# Mutating a minibinder against a Brevundimonas endonuclease domain-containing protein

The target is an endonuclease domain-containing protein from Brevundimonas.

Target sequence: MRAPVLTQKRAKSLRRSMSPPEAAIWLRIRQRVPGRPTFRRQHAIGPFILDFYCASRKLAVEVDGGGHFDQAQAEHDRRRTVWLNGRGVRVVRLLASDVLRDADEAAETIWRHARGDLASEDEVP

Starting binder: SETEKAVKEIIKEFIEEVKNLVKNMIEVVLAMIKEGFSKKDIKDIIEEFGKYFKAIVKYTREQLKEALQ

The two are predicted to dock like this:
Amino acid sequence: MRAPVLTQKRAKSLRRSMSPPEAAIWLRIRQRVPGRPTFRRQHAIGPFILDFYCASRKLAVEVDGGGHFDQAQAEHDRRRTVWLNGRGVRVVRLLASDVLRDADEAAETIWRHARGDLASEDEVP
Amino acid sequence: SETEKAVKEIIKEFIEEVKNLVKNMIEVVLAMIKEGFSKKDIKDIIEEFGKYFKAIVKYTREQLKEALQ
């Protein structure tokens, strides 16, 4: 689904650069590998701009800047999640500090969610 | 003292956050070079890492001010 013109306008104006945790994730998930779902950067959807979005899996990935040095986490996260869940979009939220601590693990977490994320639930006792 | 313990922990966290930031910057920049990103793109990312460092410093200063009250 394409975002409204106004939201796409905002997406273009905000797409200047990535934060450090976003860059660390993007370099790991942007590769196009056969059989693996693909992600888009700073995808506009409805009134929101998502850090990363995988359309084939309806999976949004958000890097929250709610660490000690980035305090811009307001009601927007809750409102955004409710709106997205109402449209069948799942949301994975990662803390910027966790990403910077171990970006490989952050990317693997994203891949688990994209593959169906609950492959461990498919394991028989 | 309790104040000394709090200040030590704040500084320890600062050092750890800076270490992680520098490690990620090196990894990101080296990967971008290997993948053929432009010099401009690489400079932009380094600038963003610099902004992030300034945010860590600002946060640490506020934590120290609170601990010293």

All structures and changes in binding described here come from computation, not experiment.

## p.Asn20Glu

The first mutation puts a negative charge in binder helix 1. The starting design cannot be placed reliably on the target, so Asn20 has no assignable contacts. The predicted effect is negative. The mutant's placement is also uncertain, leaving the loss unexplained.

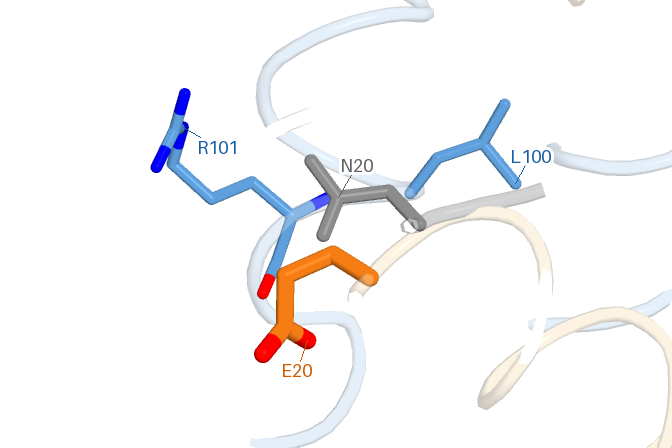
Binder p.Asn20Glu with target Leu100 and Arg101, showing the old side chain in gray, the new in orange and target residues in blue. In every panel, a dashed line is a polar contact in that particular model; the description keeps to bonds found in a majority of the models.

## p.Ala55Trp

Tryptophan replaces Ala55 in helix 2, whose partners are likewise unknown. The mutant underperforms in silico. No dependable binding mode emerges to show why.

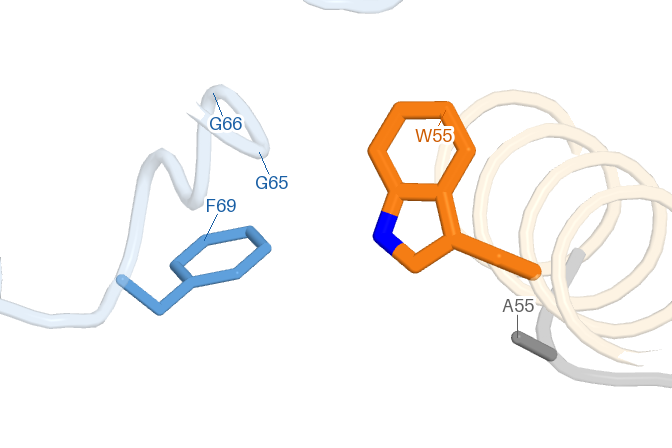
Binder p.Ala55Trp with target Gly65, Gly66 and Phe69.

## p.Phe49Ile/p.Ile56Leu

Two hydrophobic residues of helix 2, neither with established contacts, change shape. The pair is computed to be unfavorable, and the complex remains too uncertain to interpret.

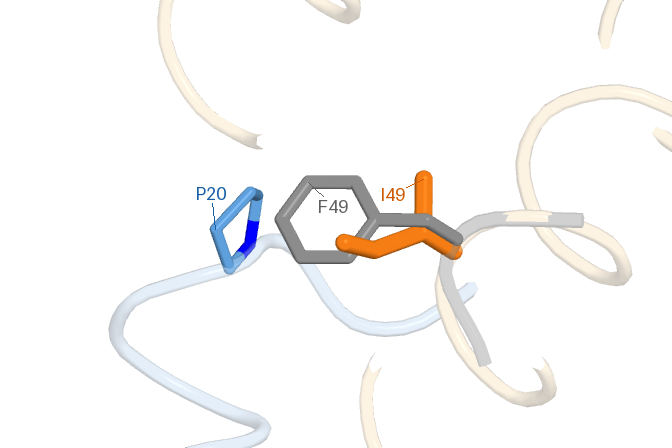
Binder p.Phe49Ile with target Pro20, the old binder superposed on the new pose.

## p.Glu17Lys/p.Glu48Tyr/p.Tyr52Leu/p.Tyr59Arg

These mutations redistribute charges and aromatic rings across both helices, at positions with no defined partners. The result is a predicted loss, again without a trustworthy structure. The starting design remains the incumbent.

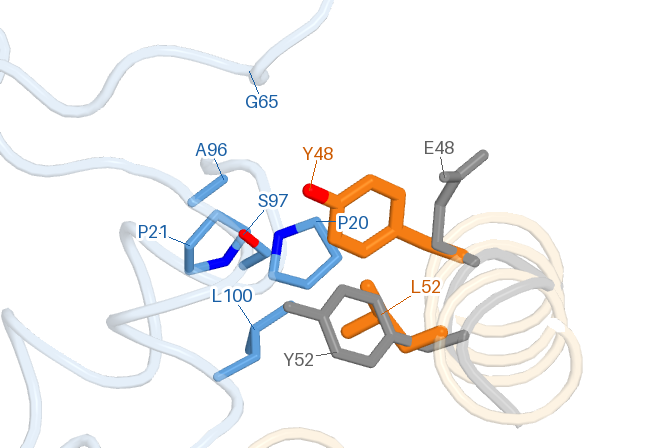
Binder p.Glu48Tyr/p.Tyr52Leu with target Pro20, Pro21, Ala96 and Leu100, the old binder superposed on the new pose.

## p.Glu17Arg/p.Asn24Ile/p.Glu35Asp/p.Lys43Leu

Three mutations fall in helix 1 and the last in helix 2, all at residues with undefined contacts. The combination is predicted to be beneficial and becomes the incumbent.

The binder now has a credible position. Its Ile24 rests against target Ala24 and Leu100, and its Asp35 forms a salt bridge with target Arg30, while Arg17 and Leu43 make no persistent contact. Covering nonpolar surface with isoleucine instead of a polar amide plausibly helps, but no mutation can be credited alone.

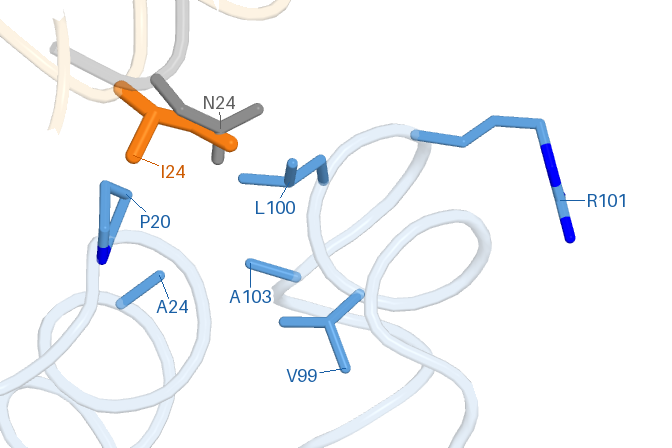
Binder p.Asn24Ile with target residues including Ala24, Leu100 and Ala103.

## p.Ile24Phe/p.Val28Ile

Two helix 1 side chains grow: Ile24, which touches target Ala24 and Leu100, and Val28, which touches target Ala23 and Leu27. The predicted effect is negative. The binding mode becomes uncertain, perhaps because the closely apposed helices leave little room for extra bulk.

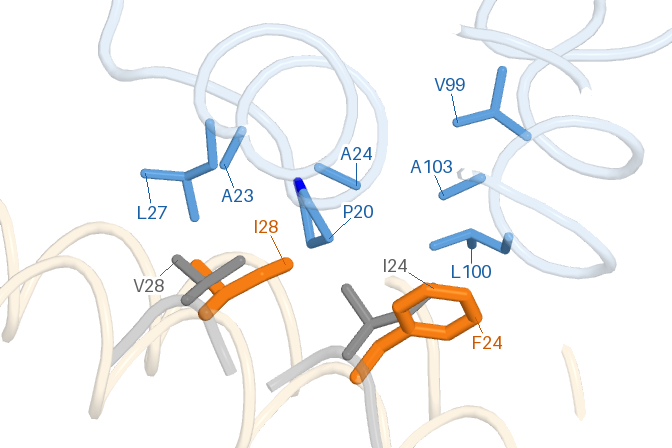
Binder p.Ile24Phe/p.Val28Ile with target Ala23, Ala24, Leu27 and Leu100.

## p.Glu27Lys/p.Glu48Ala

Binder Glu27, in helix 1, pairs with target Arg28, while Glu48, in helix 2, lies against target Pro20. Replacing both is computed to be unfavorable. No reliable complex remains. Lysine may repel the arginine, and alanine may cover the proline less well.

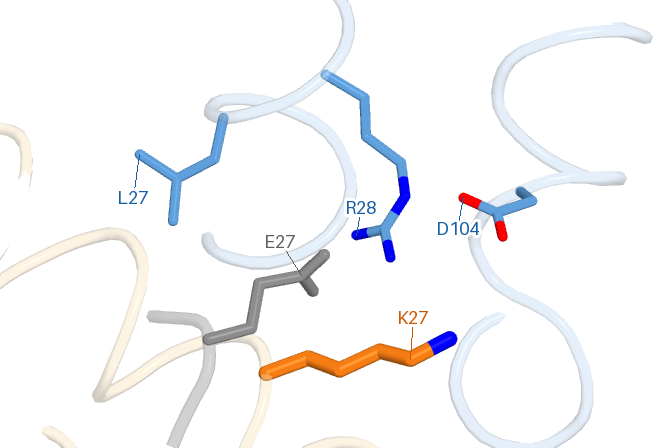
Binder p.Glu27Lys with target Leu27, Arg28 and Asp104.

## p.Asp35Gly/p.Phe37Leu/p.Ile45Asp/p.Tyr52His

In the incumbent, Asp35 pairs with target Arg30, and loop residue Phe37 has no lasting partner. In helix 2, Ile45 meets target Met18, and Tyr52 covers target Pro20, Pro21 and Leu100. The mutant suffers a large predicted loss and cannot be placed with confidence. Putting aspartate and histidine against nonpolar surface is a likely contributor.

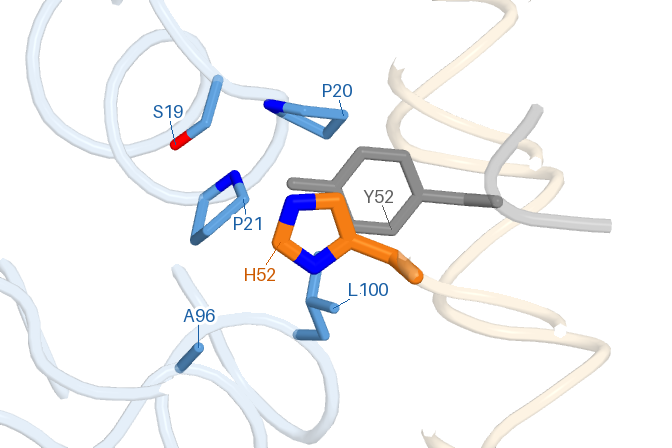
Binder p.Tyr52His with target Pro20, Pro21 and Leu100.

## p.Ile45Met

Binder Ile45, which contacts target Met18, becomes methionine. This mutant far outperforms the incumbent in silico and replaces it.

The binder shifts, and Met45 now lies against target Pro20. Binder Asn20 gains contact with target Arg101, although binder Arg17 also approaches that like charge. The longer, unbranched side chain probably allows a better overall fit while keeping the position nonpolar.

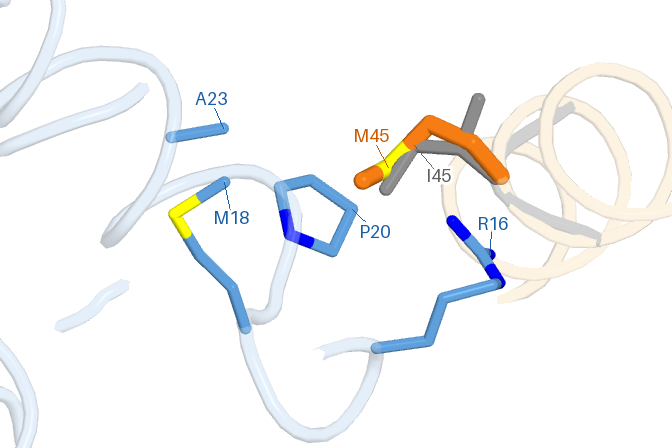
Binder p.Ile45Met with target Arg16, Met18, Pro20 and Ala23, the old binder superposed on the new pose.

## p.Glu27Leu

Leucine replaces the binder glutamate that bridges to target Arg28. The mutation is predicted to be strongly deleterious, and the binding mode is no longer defined. Together with the earlier lysine mutant, this single change suggests that the negative charge matters.

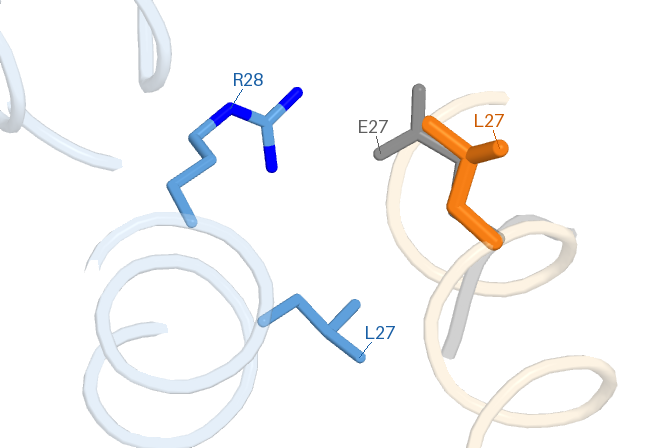
Binder p.Glu27Leu with target Leu27 and Arg28.

## p.Asn20Tyr/p.Glu27Leu

The same mutation opposite target Arg28 is joined by one at binder Asn20, which touches target Arg101 and hydrogen-bonds to its backbone. The predicted loss is large, with no dependable placement. Losing the salt bridge could suffice, so the tyrosine's own effect is unknown.

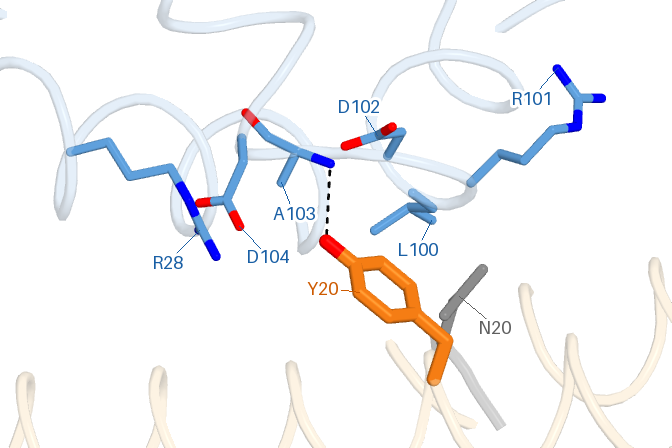
Binder p.Asn20Tyr with target Arg28, Leu100, Arg101 and Asp102.

## p.Arg17Gln/p.Asp35Gln/p.Gly36Glu/p.Phe37Gln

Binder Arg17 sits near target Arg101, and Asp35 pairs with target Arg30. In the binder's loop, Gly36 has no regular partner and Phe37 grazes target Lys12. The set is predicted to be neutral, and the incumbent stays.

Gln35 only brushes target Leu27 and Arg30, and the other new residues make no stable contact. The binder shifts, bringing Glu27 against target Leu27 and Met45 against target Ser19. Either the lost salt bridge contributes little, or the new packing and relieved repulsion offset it.

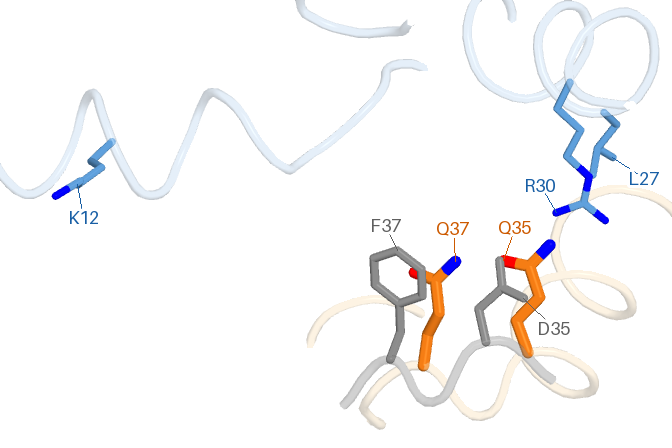
Binder p.Asp35Gln/p.Phe37Gln with target Lys12, Leu27 and Arg30.

## p.Phe37Tyr/p.Phe49Asn

Binder Phe37 lightly touches target Lys12, whereas Phe49 rests on target Pro20. Mutating them is computed to be highly unfavorable.

Tyr37 skims target Met18 and Asn49 still meets Pro20, while the shifted binder adds contacts with target Met18 and Ser19. An amide is probably a poor substitute for an aromatic ring against proline, although the two mutations are not separated.

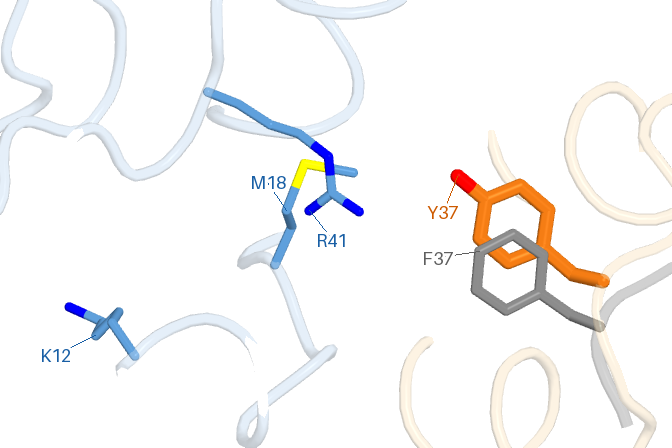
Binder p.Phe37Tyr with target Lys12, Met18 and Arg41.

## p.Val28Thr/p.Asp41Asn

Binder Val28 sits against target Ala23, while Asp41, in helix 2, has no consistent contact. The predicted effect is strongly negative.

Thr28 only grazes target Ala23 and Leu27, Asn41 stays unengaged, and Met45 adds a contact with target Met18. Threonine resembles valine in shape, so its hydroxyl may be costly on this nonpolar patch, though removing the charge at position 41 could also matter.

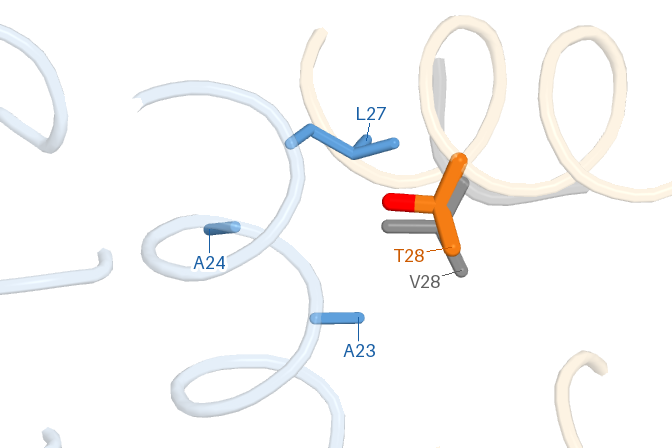
Binder p.Val28Thr with target Ala23, Ala24 and Leu27.

## p.Phe49Tyr/p.Tyr52Asp

Both original binder rings touch target Pro20, and Tyr52 also reaches target Pro21 and Leu100. The mutant underperforms by a wide margin in silico. Its position is unresolved, but trading a broad ring for a small carboxylate likely sacrifices hydrophobic packing. The added hydroxyl at position 49 cannot be judged separately.

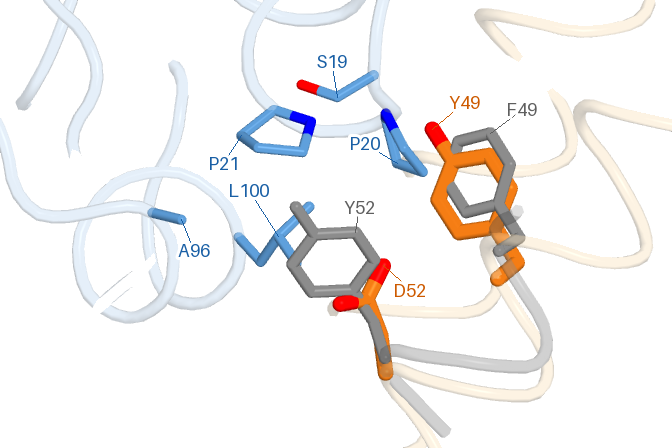
Binder p.Phe49Tyr/p.Tyr52Asp with target Pro20, Pro21 and Leu100.

## p.Asn20Ser/p.Lys58Glu

Binder Asn20 contacts target Arg101 and hydrogen-bonds to its backbone, while Lys58, in helix 2, lacks a stable partner. The result is a predicted gain, and both mutations are kept.

Ser20 preserves those interactions and adds a hydrogen bond to the backbone of target Leu100. The shorter side chain may fit closer to the main chain. Glu58 makes no lasting contact, but an indirect contribution remains possible.

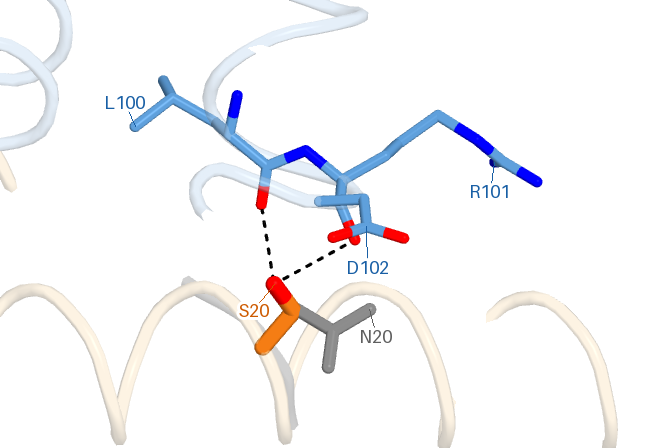
Binder p.Asn20Ser with target Leu100, Arg101 and Asp102.

## The final design

The best design is p.Glu17Arg/p.Asn20Ser/p.Asn24Ile/p.Glu35Asp/p.Lys43Leu/p.Ile45Met/p.Lys58Glu. It far outperforms the starting binder in silico and has a confidently modelled interface.

Final sequence: SETEKAVKEIIKEFIERVKSLVKIMIEVVLAMIKDGFSKKDILDMIEEFGKYFKAIVEYTREQLKEALQ

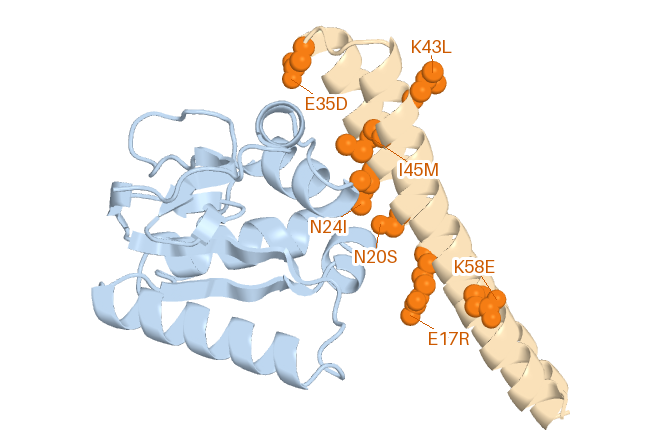
The final complex, with the target in pale blue, the binder in pale orange and side chains that differ from the start as orange spheres.

## What this target wants from a binder

The predictions favor a nonpolar face spread over two helices. In binder helix 1, Leu21 and Ile24 cover target Leu100, with Ile24 also reaching target Ala103. Binder Val28 and Ala31 meet target Leu27, with Val28 also on target Ala23. In helix 2, Met45, Glu48, Phe49 and Tyr52 surround target Pro20. Flexible methionine at position 45 is the only gain traced to a single mutation, and combined mutants suggest keeping the aromatic rings at 49 and 52.

Among polar positions, the predictions most clearly favor glutamate at binder position 27, opposite target Arg28. A small hydrogen-bonding residue appears to suit position 20. Binder Glu13 and Asp35 bridge to target Arg101 and Arg30 respectively, though the first is untested and the second seems replaceable.

The predicted losses argue against removing the charge at binder position 27, enlarging 24 and 28 together, or making 28, 45, 49 or 52 more polar. Only the first of these warnings rests on an isolated mutation.